A lone tyrosine was the only aromatic residue in this site, a stretch of strands and loops otherwise rich in threonines and acidic side chains. It belonged to the alternate signal-mediated exported protein of Georgenia muralis, and the binder was a nanobody. Every structure and binding outcome here came from computation, not from measurement.

The target, possibly a single domain of the protein: MGTESWEDESPDAVDPDWDPATDKLVPGDTVTLTVPVAVTAVGKNLAGRIHLDRMAFDTAGFGPNFTVAYDVAPAPEAGVIDEADGSVSFLRDDMIDDEIDATGTVTFALSSAASLDEAESATALLSNAKFVTTQLRPTQP

The starting nanobody: QVQLVESGGGLVQAEGSLRLSCLVSGDFLFRLPMGWYRQAPGKQREFVARILIRGGTNYADSVRGRFTISKDNSKKTLYLQMGSLQPEDTAVYYCRLLTYPPYWGQGTQVTVSS

Co-folded model of the target and the binder:
């Protein structure tokens, strides 16, 4: 795995660097995480999907003030299928190499209408962001 | 709050063209990924096209080469240029923020006559 990076993309940010260990979200902030992803596909008839682990965010209980979006961008000619939800899927037999290298991107946006308590709770969830691979049955397209 | 308003639908003859617009209002930044979906009568809503966070585009196979998605950040507007329209493209077209939670527009009707 390479090194993840965080950027502050808030409209009034002076410093684009964002440090998840020390920086906190405030209402109106937008931050972006970029994560290198590598998956080695071994074994016969494997199919899989690379996606953001949404359970960590879907169960957080935030209202409409905290928004998460993601996508996965595979390396060129990786032999994968882009999915409508931002994930990518693969079939082992269609892959050019045994390894898929990709870039995962996640954007976290906190509404300016959010309370300071919501901002503190949202900040605590940023460390939950991770990309996972789910095995699929070979009949998936 | 975020609101999405589609426009530009209508009745068009086969092989014709339409351009759909989706105006985004609210205090979210227009950097979030967006897309178009459609639903024909009696069918499930299906993906049409999307713009990724870093600006790349994806299309459903059924529309690739005929439809073009784009956006104008200064106007907070997402577009779908639809060409070579066929009766099978008849549907309500929805704009969507590809976010969690998702946000949807109310839809705009496109009807392609033979």
């Amino acid at each position: 795995m390479g090194t993840e990076s965080w950027e502050d993309e808030s409209p009034d940010a002076v410093d684009p660097d964002w440090d998840p260990a020390t920086d906190k979200l405030v209402p109106g902030d937008t931050v972006t995480l970029t994560v290198p992803v590598a998956v080695t596909a071994v074994g016969k008839n494997l199919a899989g999907r690379i996606h953001l682990d949404r359970m960590a965010f879907d169960t957080a209980g935030f209202g409409p003030n905290f928004t998460v979006a993601y996508d996965v961008a595979p390396a060129p000619e990786a032999g994968v299928i882009d999915e409508a939800d931002g994930s990518v899927s693969f079939l082992r037999d269609d892959m050019i190499d045994d390894e898929i290298d990709a870039t995962g991107t996640v954007t976290f946006a906190l509404s300016s209408a959010a309370s300071l308590d919501e901002a503190e709770s949202a900040t605590a969830l940023l460390s939950n962001a991770k990309f996972v691979t789910t095995q699929l049955r070979p009949t998936q397209p | 709050q975020v609101q999405l308003v589609e426009s530009g639908g209508g009745l068009v003859q086969a092989e014709g063209s339409l351009r759909l617009s989706c105006l985004v209002s609210g205090d979210f930044l227009f950097r979030l990924p967006m897309g178009w979906y459609r639903q024909a009568p009696g069918k499930q809503r299906e993906f049409v096209a999307r713009i990724l966070i870093r600006g790349g585009t994806n299309y459903a196979d059924s529309v690739r080469g005929r439809f073009t998605i784009s956006k104008d950040n200064s106007k907070k507007t997402l577009y779908l240029q639809m060409g070579s329209l066929q009766p099978e493209d008849t549907a309500v077209y929805y704009c969507r923020l590809l976010t969690y939670p998702p946000y949807w527009g109310q839809g705009t009707q496109v009807t392609v006559s033979s």

Residues were numbered sequentially along each chain, without an antibody scheme. Each variant was compared with its parent, the best design up to that point.

## Variant 1: R50K/N58S

Per the model, R50K/N58S probably left recognition of the target intact. In CDR2, R50 had hydrogen-bonded to the backbone of target E83 and A84. Lysine kept only the E83 bond and leaned on target D82, while S58 bonded to D82 as asparagine had. Similar polar chemistry apparently sufficed, and the starting design remained the parent.

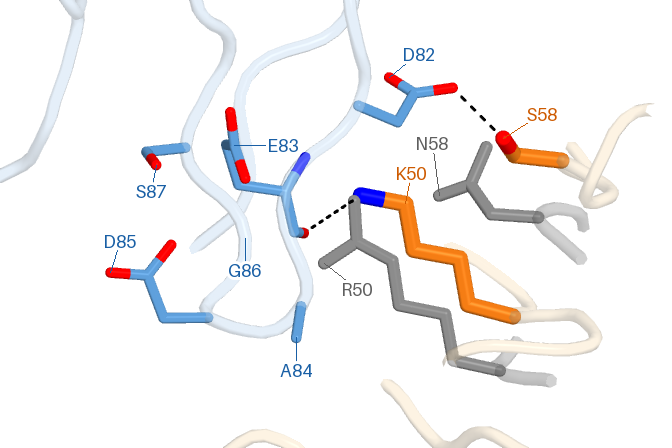
R50K/N58S near target D82, E83 and A84, with old side chains in gray, new ones in orange and target residues in blue. The close-ups each come from a single predicted structure, whose polar contacts are dashed; a bond that most other predictions lack is treated as absent in the text.

## Variant 2: L52V/I53V

L52V/I53V left the nanobody a much weaker predicted binder, with no reliable placement on the target. Binder L52 had rested against target D71. I53 had packed against that lone tyrosine, Y70, as well as D71 and T105, while its backbone bonded to D71. Shortening both CDR2 side chains may have left this patch underfilled.

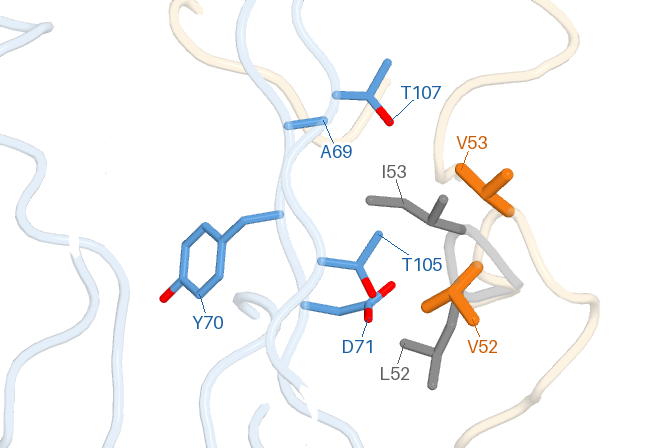
L52V/I53V laid onto the parent's pose near target Y70, D71 and T105.

## Variant 3: I53P/N58T

I53P/N58T was evaluated next, and the result was a far looser predicted binder than the parent, without a convincing docked structure. Proline lacks an amide hydrogen and constrains the chain, so it could have disrupted the backbone bond to target D71. Threonine might also have altered the contact that N58 made with target D82.

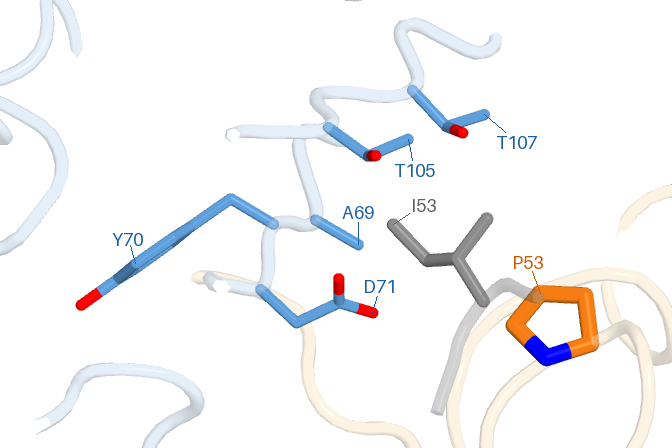
I53P laid onto the parent's pose near target Y70, D71 and T105.

## Variant 4: L32F/P101F

With L32F/P101F installed, the binder proved far inferior in the prediction, and its position became uncertain. L32 in CDR1 had only grazed target T67 and T107, as P101 in CDR3 had grazed target F66. Light contact need not mean spare room, and the rings may have crowded the interface or reshaped the loops.

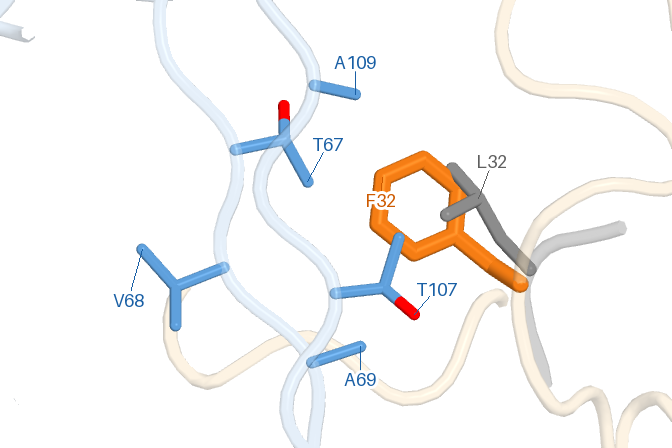
L32F laid onto the parent's pose near target T67, T107 and A109.

## Variant 5: L29M/I53H

Here was the takeaway for L29M/I53H: predicted binding deteriorated sharply, and no dependable complex emerged. L29 in CDR1 had made no consistent contact, so suspicion fell on position 53. A flat, polar histidine plausibly fitted poorly where isoleucine had met target Y70, D71 and T105.

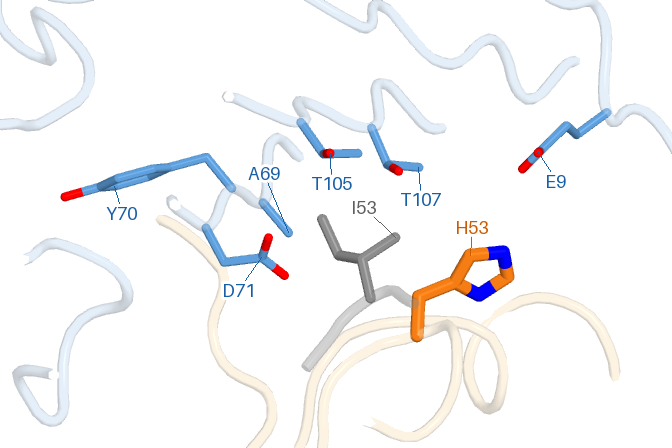
L29M/I53H, showing position 53 laid onto the parent's pose near target Y70, D71 and T105.

## Variant 6: R50L/L52R/R54K

CDR2 received R50L/L52R/R54K, and the computed outcome was a large improvement. L50 gave up arginine's backbone bonds but still touched target A84. R52 kept the packing on target D71, reached A73, bonded to the backbone of V72 and formed a salt bridge with D82. K54 traded a hydrogen bond to target T34 for a salt bridge with E7 and packing on T105. Elsewhere, binder L98 settled against target D85.

Positive charges now seemed better placed for this acidic surface, although no single replacement could take the credit. This variant became the parent.

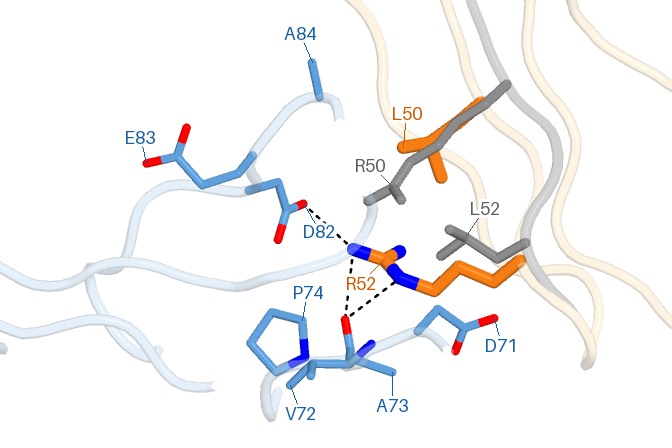
R50L and L52R near target D71, V72, A73, D82 and A84.

## Variant 7: L29G/I53N/Y100D

According to the model, L29G/I53N/Y100D probably impaired recognition severely, and the binder shifted on the target. Glycine lost the contacts with target P11 and T30 that L29 made in this parent. N53 abandoned the patch around target Y70 and merely brushed E9. In CDR3, D100 formed a salt bridge with target R54 but lost the backbone pairing that Y100 had made with target V68. The new charge pair evidently could not offset the losses.

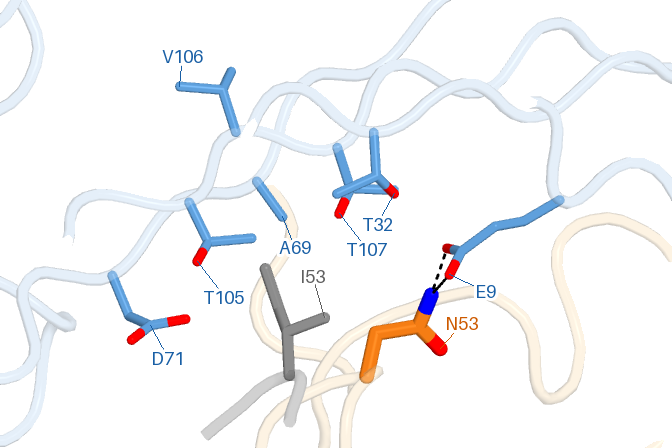
I53N near target E9, D71 and T105.

## Variant 8: F28Y/T99Y

F28Y/T99Y made the nanobody a much weaker binder in the model, which could not place it with confidence. F28 in CDR1 had lain against target T67 and A109, and T99 in CDR3 against T67. Swapping a small threonine for tyrosine may have crowded the target strand, though the added hydroxyl at position 28 could also have mattered.

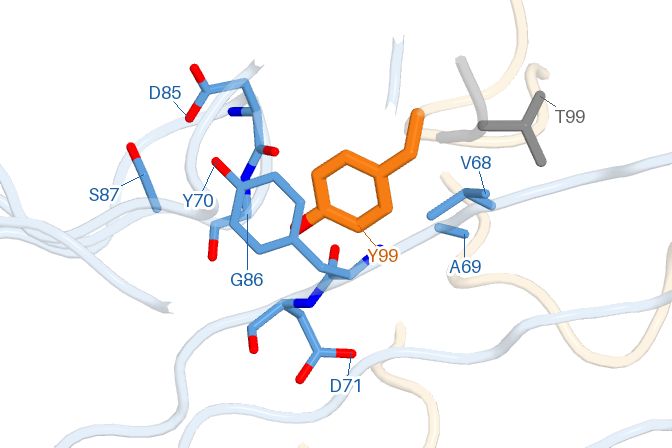
T99Y laid onto the parent's pose near target V68, A69 and Y70.

## Variant 9: L32Y/I53S

When L32Y/I53S was evaluated, it gave a far looser predicted binder than the parent and no trustworthy pose. Tyrosine put a ring where L32 had packed on target T107, and serine removed most of the hydrocarbon that I53 had pressed against target Y70, D71 and T105. Either could have been responsible.

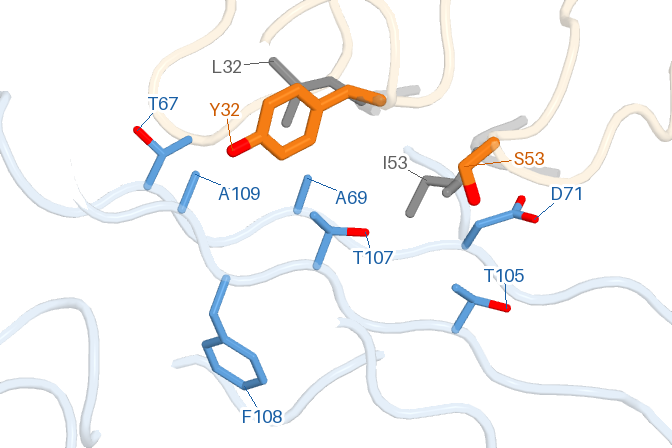
L32Y/I53S near target T67, D71, T105 and T107.

## Variant 10: D27N/Y100L

With D27N/Y100L installed, the binder was predicted to be superior. N27 in CDR1 dropped aspartate's hydrogen bonds to target S111 and S112. L100 preserved the backbone pairing with target V68 and packed on target R54, V68 and Y70, whereas tyrosine in this parent had packed only on R54. Binder I53 also reached target V106, while L50 let go of A84.

Leucine may have fitted the strand better, and removing a negative charge may have suited an acidic target. Both replacements were carried forward.

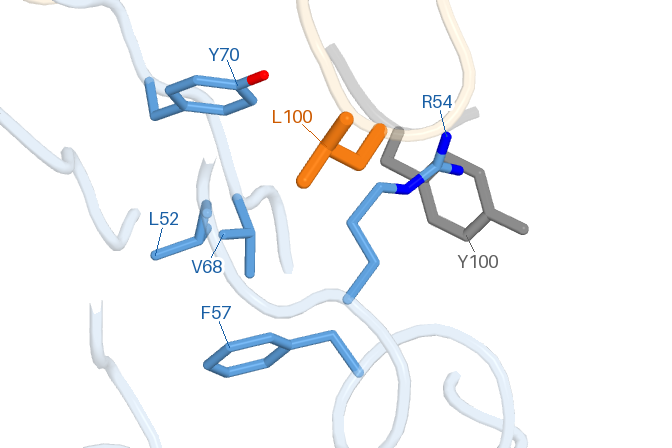
Y100L near target L52, R54, V68 and Y70.

## Variant 11: F28E/P102D

The takeaway for F28E/P102D was that computed binding improved. E28 surrendered phenylalanine's packing on target T67 and A109, and position 102 in CDR3 had no lasting contact before or after. Nearby, binder N27 gained a hydrogen bond to target T67, F30 met E9 and R31 met T32, although L100 lost its touch on Y70.

The replaced residues' own contacts did not explain the gain, which perhaps came from CDR1 resettling. This variant became the parent.

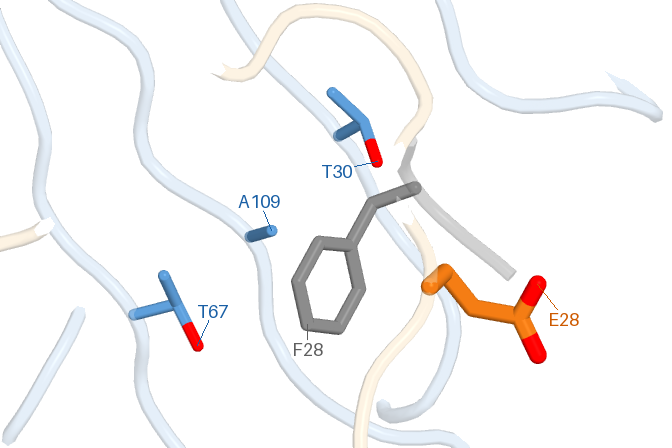
F28E near target T30, T67 and A109.

## Variant 12: F30P/R96D

The next change was F30P/R96D, and the predicted outcome was a steep decline. P30 lost phenylalanine's packing on target E9. Its CDR1 neighbors suffered too, with N27 and L32 leaving target T67 and R31 leaving T32, which suggested a distorted loop. In CDR3, R96 had only skimmed target A84 and D85, but an aspartate there may have been repelled by that acidic loop.

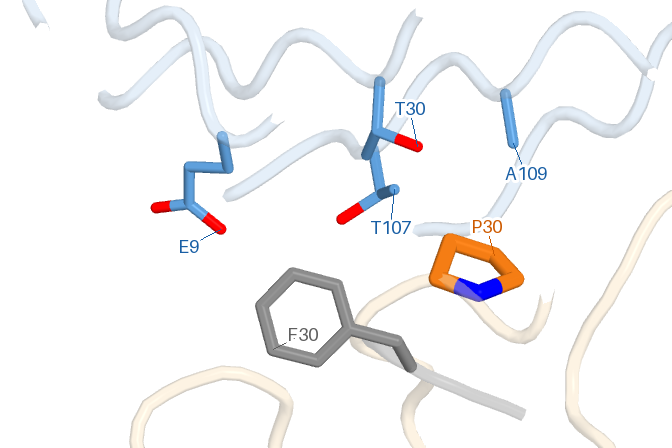
F30P near target E9, T30 and T107.

## Variant 13: N58F/L100G

Per the model, N58F/L100G probably did serious harm to recognition, leaving no credible complex. N58 had hydrogen-bonded to both the side chain and backbone of target D82, which a phenyl ring cannot do. Glycine removed the packing of L100 on target R54 and V68, and its flexibility may have loosened the backbone pairing.

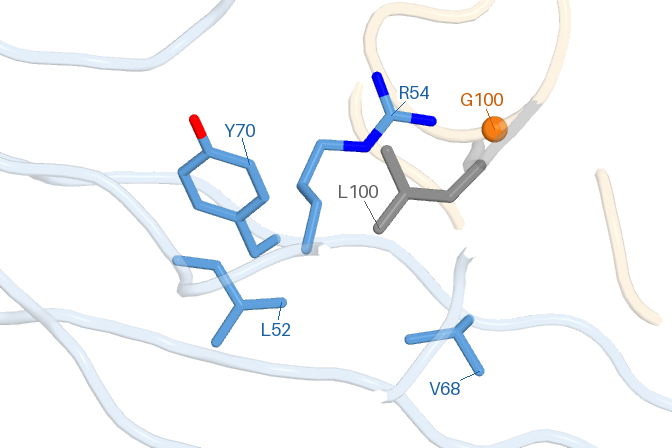
L100G laid onto the parent's pose near target R54, V68 and Y70.

## Variant 14: R31F/L50M

R31F/L50M left the nanobody a weaker predicted binder. F31 in CDR1 kept the backbone bond to target T107 and still touched E9, but lost arginine's salt bridge with E9 and its packing on T32 and T107. The contacts of binder N27 and F30 also vanished. M50 sat more firmly on target G86 than leucine had, apparently too little to compensate.

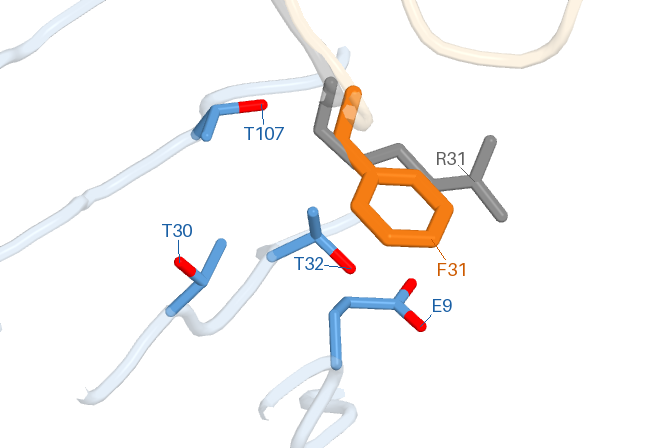
R31F near target E9, T32 and T107.

## Variant 15: R52L/I53G

R52L/I53G, once evaluated, was a far looser modelled binder than the parent, with no settled position on the target. Leucine could not keep the salt bridge between R52 and target D82, and glycine erased the side chain that had packed on target Y70, D71, T105 and V106. Since earlier parents had docked with leucine at position 52, the glycine seemed the likelier cause of the lost pose.

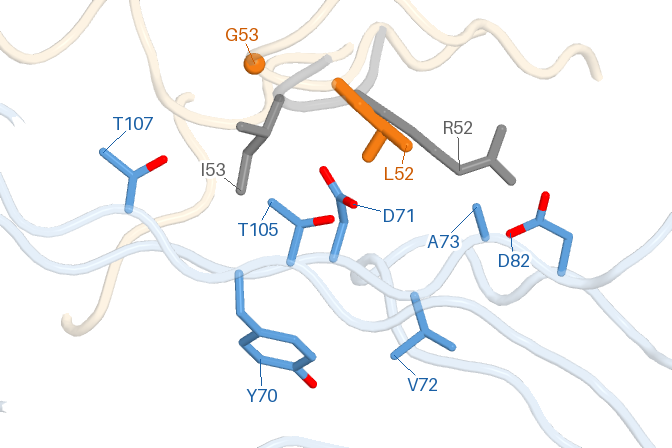
R52L/I53G laid onto the parent's pose near target Y70, D71, D82 and T105.

## What the target wanted

The best design was variant 11, which carried D27N/F28E/R50L/L52R/R54K/Y100L/P102D. It was predicted to bind far better than the start, through a confidently modelled interface.

Its sequence: QVQLVESGGGLVQAEGSLRLSCLVSGNELFRLPMGWYRQAPGKQREFVALIRIKGGTNYADSVRGRFTISKDNSKKTLYLQMGSLQPEDTAVYYCRLLTLPDYWGQGTQVTVSS

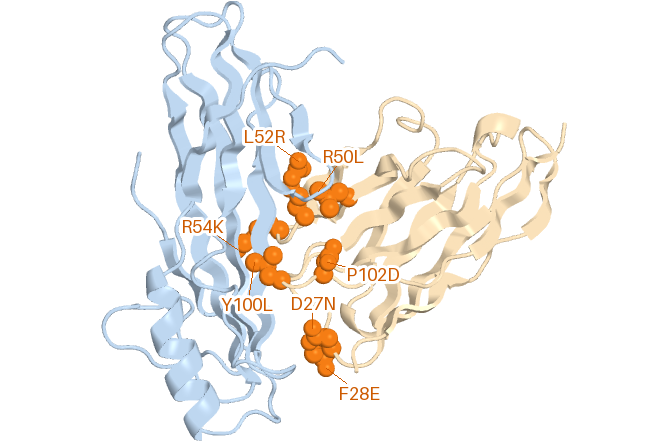
The final complex, with the target in pale blue, the binder in pale orange and side chains that differ from the start as orange spheres.

The predictions favored a binder that gripped the target's strands with backbone hydrogen bonds and aliphatic side chains. I53 lay against target Y70, D71, T105 and V106, and every variant that replaced it fared far worse, though always with other replacements alongside. L100 paired with target V68 and packed on target R54. Binder L32, P33 and T99 covered target T67, A69 and T107, while framework Y37 and F47 met target A84.

Around that core, the predictions favored long, positive side chains facing the target's acids: R31 toward E9, R52 toward D82, and K54 toward E7 and E9. They also favored a small hydrogen-bonding residue at position 58, facing target D82. Acidic residues were accommodated at positions 28 and 102, where they made no steady contact.

With the caveat that replacements were never tested singly, the predictions argued against altering I53, putting aromatic rings at 31, 32, 58, 99 or 101, or placing proline at 30. They likewise disfavored aspartate at 96, and glycine or aspartate at 100.